A patch of protein surface that mixes exposed backbone, small nonpolar side chains and charged groups sets a binder an awkward chemical problem. The binder has to cover the nonpolar parts while compensating any polar group that it takes away from water. Our target, a DUF1801 domain-containing protein, offers such a patch, and our binder is a 64-residue minibinder. Nothing here is measured: structures and binding outcomes alike are computational predictions.

Target sequence: MPDRYRAVGERLHEIIKASSLALTPKVWYGMPGYAKDGKVVVFFRGAADERYMTLGFNETAHLDEGGLWPTAYALKELTAVEEAKIIEIVKRAVG

Starting binder: NNSSSSSLSESEKFSILIEPSEEFMRERAEILKKAGGMSPSELEAAIEALNDRIDSEFQRAVSQ

The predicted pose of the binder on its target:
């Protein structure tokens, strides 16, 4: 993970873990992942050549809503606004 | 002095969590070089086994 994403990544790690006691950090295909009952629900990526970090959700996430819903988010900055949103989404995803 | 390995800070655990990215990508590339002799299912299983091994190494490192 490049240095410019490291500080944001560390904060993401803290807020995702705090969002639910059911989540356990794991390495998920070389990325930080967070699992419930051994199944990764949410993960994030910040590659050196990417314009933004990605916050992604696997099929195990309880995010179904109608016939179309997002399974990944672009994260450009992490202010209190984004933190509150991410906490809400992660709590829903975990169920 | 490593007598307090069970006292890793959350920052240290996060550093260990993100370190495997390069190892995973390097070893995944080695598997892909051999993929011509694999079915799609065999390739998927090999990459999954790599992921499981690297995660196991992480889990041991942060639980000491």

The binder's first helix lies against a target helix, with binder Phe14 among target Gly9, Glu10, His13 and Phe44. Its second helix follows the target strand and loop from Pro25 to Tyr29. Each step makes one or more swaps in the best design so far, called the template, and is judged against it. Swaps always refer to the binder.

## Step 1: positions 11 and 24

Following p.Ser11Ala and p.Phe24Val, the binder is predicted to bind far less tightly. In the template's first helix, Ser11 hydrogen-bonds to target Glu10, and Phe24 rests against target Tyr29 and Gly30. Alanine lacks the hydroxyl and valine the ring's reach, so either could be responsible. The variant has no reliable modelled pose, and the template stays.

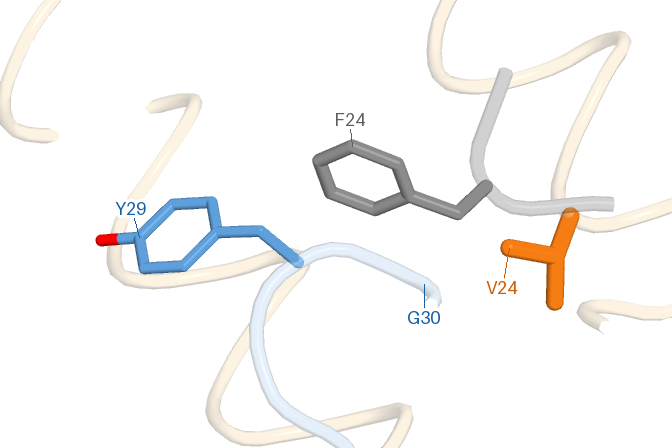
The p.Phe24Val variant overlaid on the template's pose, with the old side chain gray, the new one orange, and target Tyr29 and Gly30 blue. In every panel, a dashed line is a polar contact in that particular model; some don't hold up in repeat predictions, and the text doesn't count them.

## Step 2: positions 10, 14 and 18

Assessed for target binding, the p.Glu10Tyr, p.Phe14Trp and p.Ile18Lys variant is computed to be far weaker. Tyr10 trades a salt bridge to target Lys17 for packing and backbone hydrogen bonds along the target helix. Trp14 gains target Met1 and Pro32 but leaves His13, and Lys18 loses isoleucine's packing against target Met1 and Arg6. Binder Leu17, Ile54 and Phe58 also lose contacts, suggesting that the new interactions come at the expense of the wider fit.

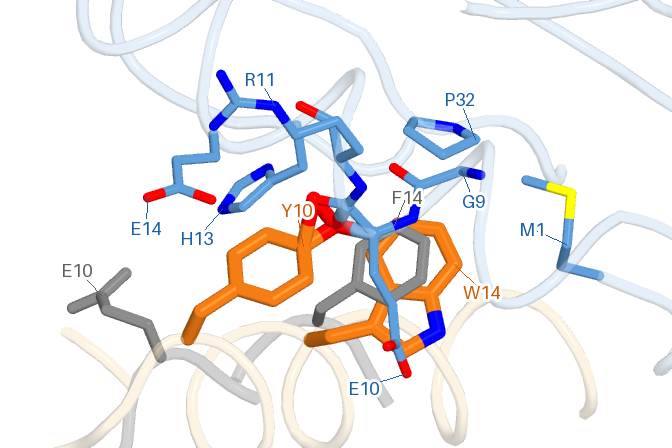
The p.Phe14Trp and p.Glu10Tyr swaps near target Met1, Glu10, His13, Glu14 and Pro32.

## Step 3: positions 4, 17 and 25

The predicted consequence of p.Ser4Pro, p.Leu17Met and p.Met25Lys for complex formation is a gain. In the first helix, Met17 keeps leucine's contact with target Pro32 and exchanges Val27 for His13, while binder Phe58 slips off target Pro25. Loop position 4 and helical position 25 make no steady contact before or after. Flexible methionine may suit this uneven surface, but its effect is not isolated. All three swaps enter the template.

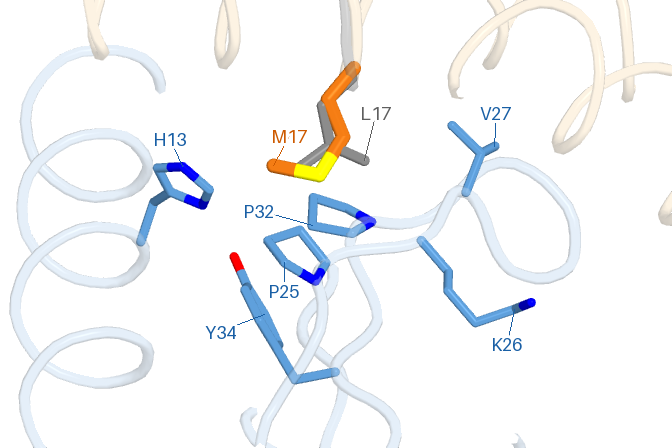
The p.Leu17Met swap with target His13, Val27 and Pro32.

## Step 4: positions 48 and 59

With p.Glu48Gln and p.Gln59Trp in the second helix, the binder is expected to hold the target much less tightly. Glu48 only grazes target Tyr29, whereas Gln59 hydrogen-bonds to the backbone of target Pro25. A bulky indole may be unable to reproduce that bond, though the variant cannot be placed with confidence.

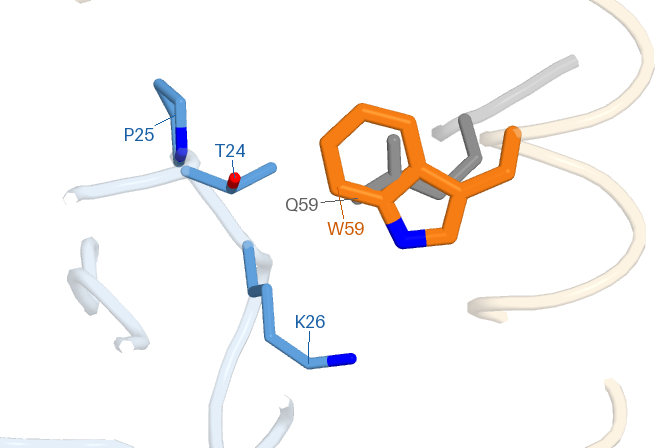
The p.Gln59Trp variant overlaid on the template's pose beside target Thr24, Pro25 and Lys26.

## Step 5: positions 14 and 51

When the p.Phe14Asn and p.Asn51Met variant is assessed, its predicted binding is far weaker. The first swap puts a small polar amide where a ring lies against the target helix. The second removes an amide that hydrogen-bonds to the backbone of target Tyr29. Each plausibly mismatches its surroundings, but no dependable pose emerges to show how.

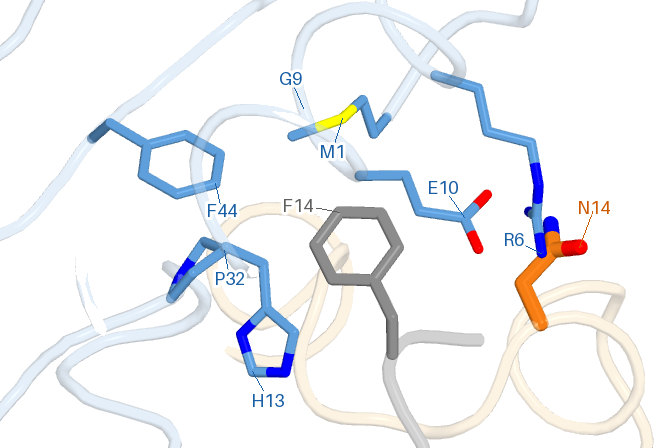
The p.Phe14Asn variant overlaid on the template's pose among target Gly9, Glu10, His13 and Phe44.

## Step 6: positions 21 and 47

For p.Ser21Pro and p.Ile47Val, the computed effect on complex formation is a large loss. Ser21 brushes target Met1 and Gly30, and Ile47 leans on target Tyr29; neither replacement keeps a steady contact. Binder Phe24 also leaves target Tyr29 and Gly30. Proline may distort the first helix, and valine may be too short. A new salt bridge from binder Glu19 to target Arg6 and the return of binder Phe58 to target Pro25 do not compensate.

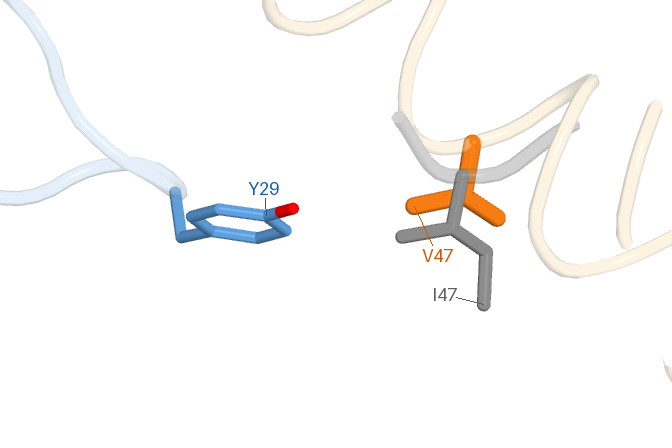
The p.Ile47Val swap beside target Tyr29.

## Step 7: positions 10 and 24

Following p.Glu10Asn and p.Phe24Ile, binding is predicted to be far looser, with no trustworthy pose. Neutral asparagine cannot keep the salt bridge to target Lys17. Isoleucine remains nonpolar, but lacks the flat ring that meets target Tyr29 and Gly30. Either charge or shape could explain the loss.

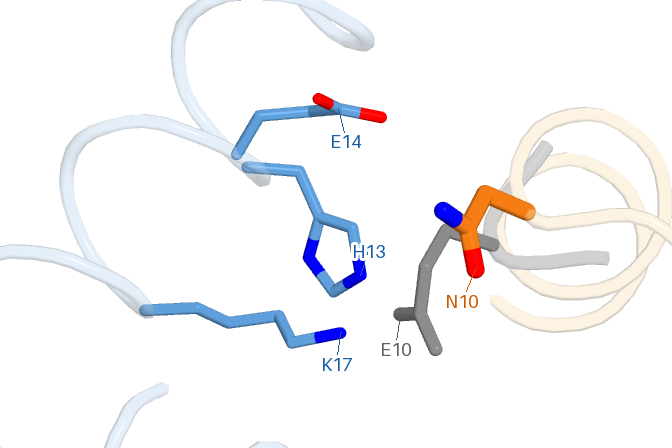
The p.Glu10Asn swap with target His13, Glu14 and Lys17.

## Step 8: positions 14, 47 and 59

The variant carrying p.Phe14Asn, p.Ile47Tyr and p.Gln59Val is modelled to bind far less strongly than the template. It removes the ring from the target helix, enlarges the side chain beside target Tyr29, and drops the amide that bonds to the backbone of target Pro25. Its placement is uncertain, and these effects cannot be separated.

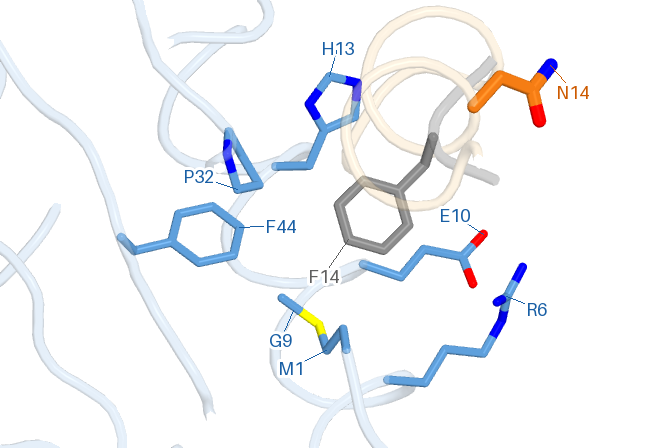
The p.Phe14Asn swap overlaid on the template's pose near target Gly9, His13, Pro32 and Phe44.

## Step 9: positions 14 and 58

Together, p.Phe14Trp and p.Phe58Ala bring a large predicted loss in complex formation. Tryptophan may crowd the space beside target Gly9 and His13, while alanine removes the second-helix ring that covers target Lys26 and Val27. With no convincing pose, both explanations remain inferences.

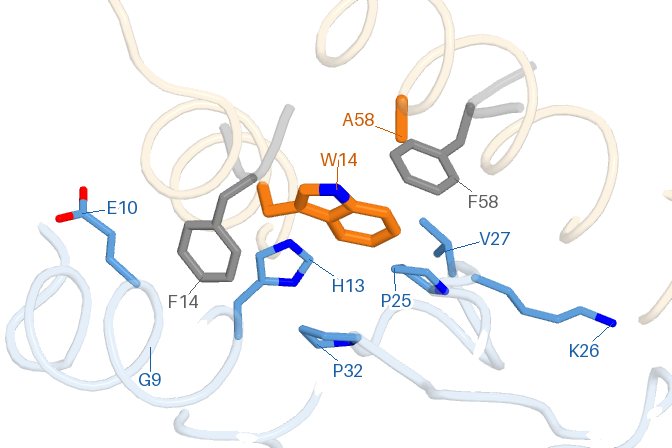
The p.Phe14Trp and p.Phe58Ala swaps with target Gly9, His13, Lys26 and Val27.

## Step 10: positions 14 and 21

After p.Phe14Ile and p.Ser21Lys, the binder is expected to bind much less tightly. Ile14 retains target Glu10 and His13 but misses Gly9 and Phe44, and binder Ser11 loses its hydrogen bond. Lys21 lies against target Val27 and Gly30, where serine makes only glancing contact with the target. Branched isoleucine may fill this site less fully than phenylalanine, although lysine could share the blame.

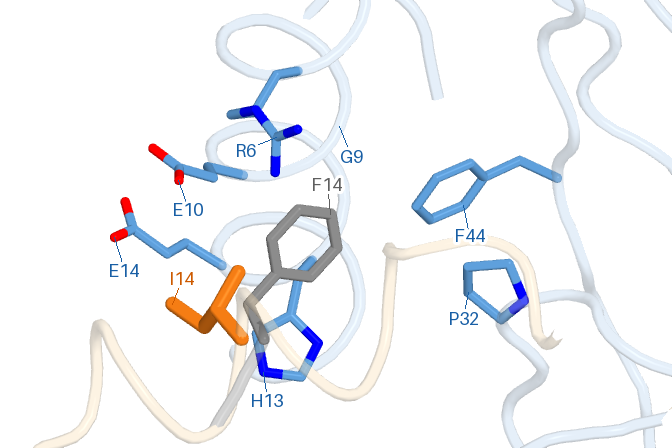
The p.Phe14Ile swap among target Gly9, Glu10, His13 and Phe44.

## Step 11: position 58

Assessed alone, p.Phe58Glu gives far weaker predicted binding and no reliable pose. Phe58 covers target Lys26 and Val27. A carboxylate might seem a good neighbour for lysine, but much of a lysine side chain is hydrocarbon, and binder Asp55 already pairs with its charge. The likely need here is nonpolar coverage.

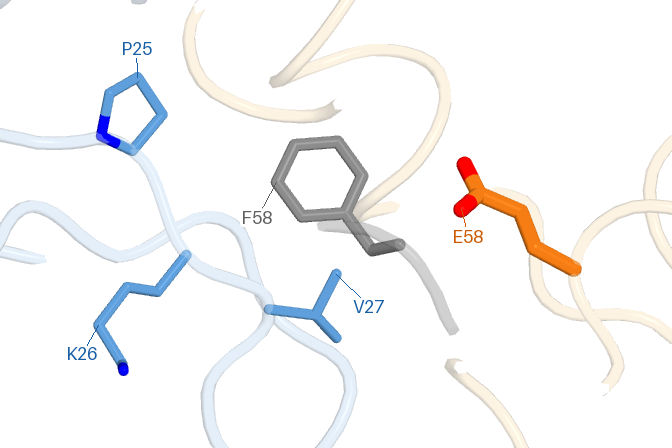
The p.Phe58Glu variant overlaid on the template's pose beside target Pro25, Lys26 and Val27.

## Step 12: positions 18 and 49

The computed consequence of p.Ile18Met and p.Ala49Arg is a gain in complex formation. Met18 only skims target Met1 and Arg6, against which isoleucine packs, and position 49 in the second helix has no steady contact either way. Binder Glu10 exchanges its salt bridge for packing against target Lys17 and hydrogen bonds to target His13, which binder Met17 leaves. The contacts at the swapped positions do not explain the gain. Both swaps join the template.

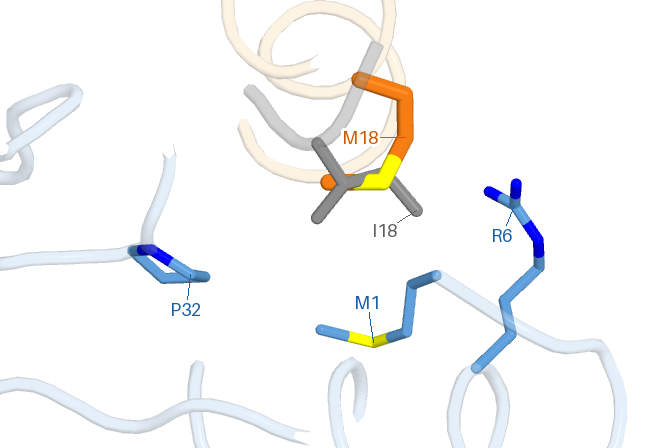
The p.Ile18Met swap with target Met1, Arg6 and Pro32.

## Step 13: positions 14 and 51

Following p.Phe14Leu and p.Asn51Glu, the binder is predicted to bind far less tightly, and its pose is unresolved. The template's Phe14 now also reaches target Met1 and Pro32, a spread that leucine may not cover. Glutamate's carboxylate, unlike the amide of Asn51, cannot donate a hydrogen bond, which may matter beside the backbone of target Tyr29.

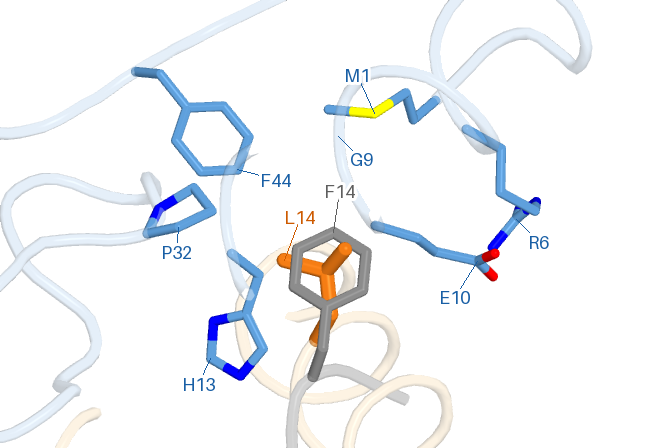
The p.Phe14Leu swap among target Met1, Gly9, His13, Pro32 and Phe44.

## Step 14: position 21

The p.Ser21Ala variant is computed to bind more strongly than the template. Ser21 at this stage touches target Gly30 and hydrogen-bonds to its backbone. Alanine keeps the packing without the bond, and binder Lys25 now meets that glycine too. Alanine favors helices and is easier to bury than serine, which may outweigh the lost bond. The swap is carried forward.

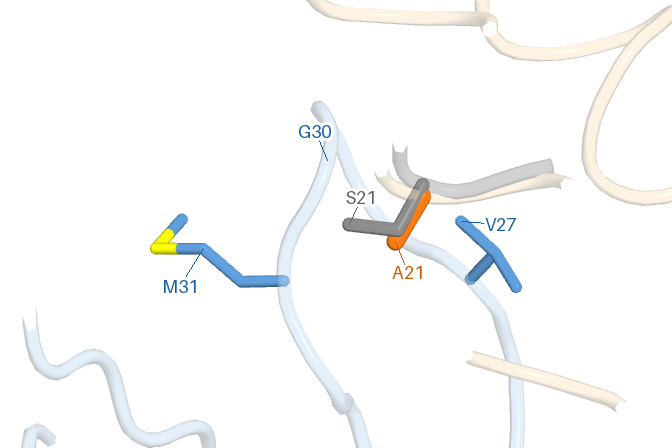
The p.Ser21Ala swap with target Val27, Gly30 and Met31.

## Step 15: positions 14 and 24

For p.Phe14Asn with p.Phe24Val, the predicted effect on complex formation is a large loss. The first helix gives up both the ring against the target helix and the ring against target Tyr29 and Gly30. Reduced nonpolar packing is the probable cause, though no pose is secure enough to inspect.

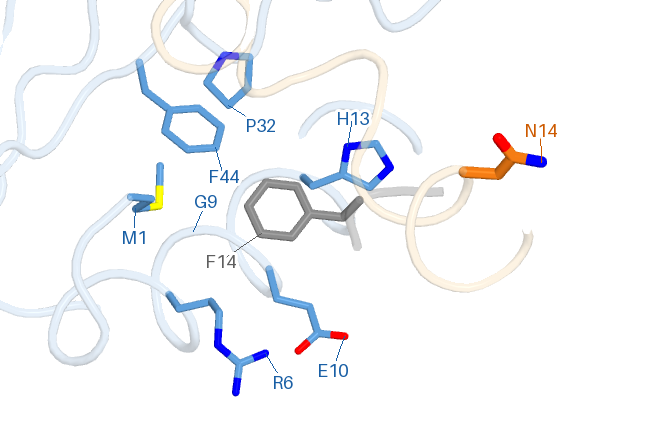
The p.Phe14Asn swap overlaid on the template's pose near target Met1, Glu10, His13 and Phe44.

## Step 16: positions 25 and 51

After p.Lys25Leu and p.Asn51His, the binder is expected to bind less tightly. Leu25 loses lysine's contact with target Gly30. His51 sits against target Trp28 and Tyr29 but lacks asparagine's backbone hydrogen bond, and binder Phe14 leaves target Met1 and Pro32. These losses apparently outweigh the new packing of binder Pro20 against target Val27 and a salt bridge from binder Glu22 to target Arg6.

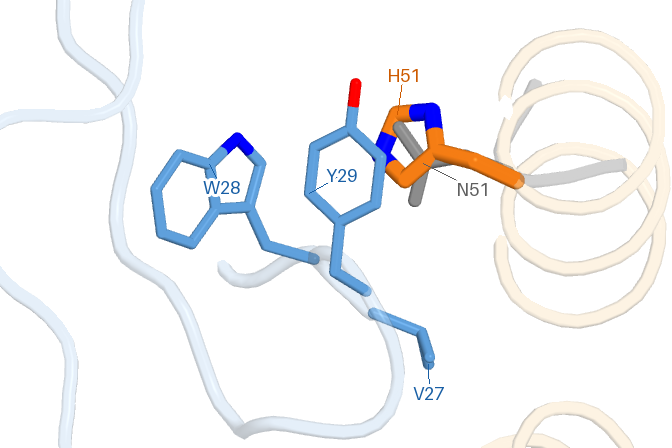
The p.Asn51His swap beside target Val27, Trp28 and Tyr29.

## Step 17: positions 10 and 21

Assessed for target binding, the p.Glu10Thr and p.Ala21His variant is predicted to be far weaker. Thr10 gives up target His13 and Lys17 and merely brushes Glu14. His21 extends beyond target Gly30 to Val27, Met31 and Pro32, hydrogen-bonding to the Met31 backbone. Despite further gains along the first helix, binder Phe14 loses target Pro32 and Phe44, and binder Met17 loses target Val27. The larger histidine may shift the helix, but its effect is not isolated.

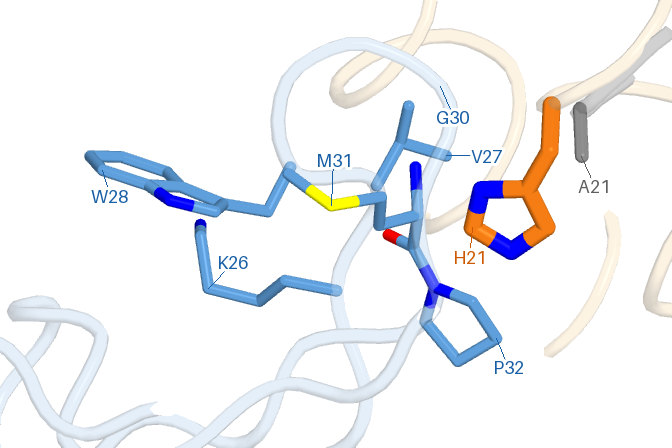
The p.Ala21His swap among target Val27, Gly30, Met31 and Pro32.

## Step 18: position 58

The modelled consequence of p.Phe58Leu for complex formation is a large loss. In this template Phe58 spans target Pro25, Lys26 and Val27, whereas leucine misses Pro25. The first helix also rearranges its contacts: binder Met18 gains packing, Glu10 shifts from target Lys17 to Glu14, and binder Met17 leaves target Val27. Since both glutamate and leucine fare badly here, the position seems to need the ring's breadth as well as its nonpolar character.

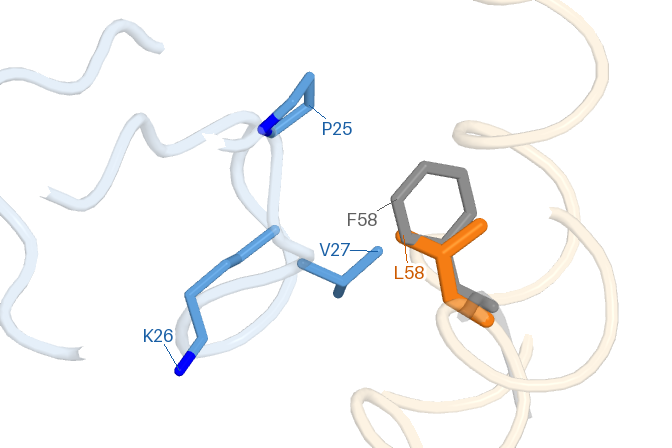
The p.Phe58Leu swap beside target Pro25, Lys26 and Val27.

## The resulting design and its lessons

The best design is the template from step 14, predicted to bind far better than the start. It carries p.Ser4Pro, p.Leu17Met, p.Ile18Met, p.Ser21Ala, p.Met25Lys and p.Ala49Arg.

Final binder: NNSPSSSLSESEKFSIMMEPAEEFKRERAEILKKAGGMSPSELEAAIERLNDRIDSEFQRAVSQ

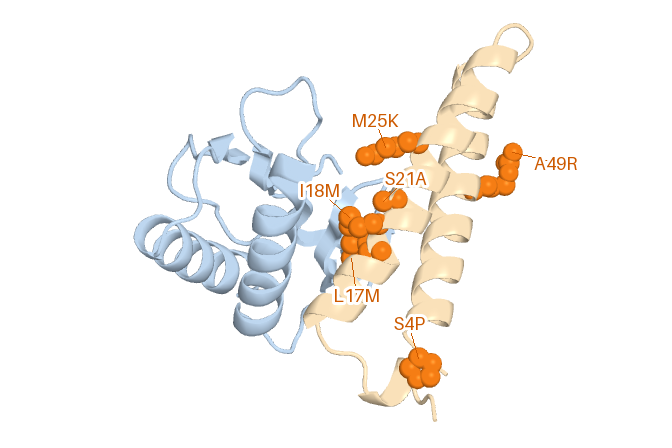
The whole final complex, with the target pale blue, the binder pale orange, and side chains that differ from the start as orange spheres.

On the binder's first helix, the predictions favor keeping Phe14 against the target helix and Phe44, and Phe24 against target Tyr29 and Gly30. Every replacement of either ring accompanies a large predicted loss, although always alongside other swaps. Small, nonpolar alanine is favored at position 21, with direct support from a single swap. Binder Glu10 and Ser11 supply hydrogen bonds, while the methionines at 17 and 18 are supported only as parts of combinations.

On the second helix, the clearest preference is for phenylalanine at 58, across target Pro25 to Val27. The favored designs also keep nonpolar Ile47 and Ile54, along with Asn51, Asp55 and Gln59 as partners for exposed target backbone; Asp55 additionally pairs with target Lys26. The predictions argue against shrinking or charging position 58 and, less directly, against resizing the other rings, replacing the amides at 51 and 59, or putting proline or a large side chain at 21. Added contacts do not by themselves improve predicted binding, especially when these aromatic residues lose their packing in exchange.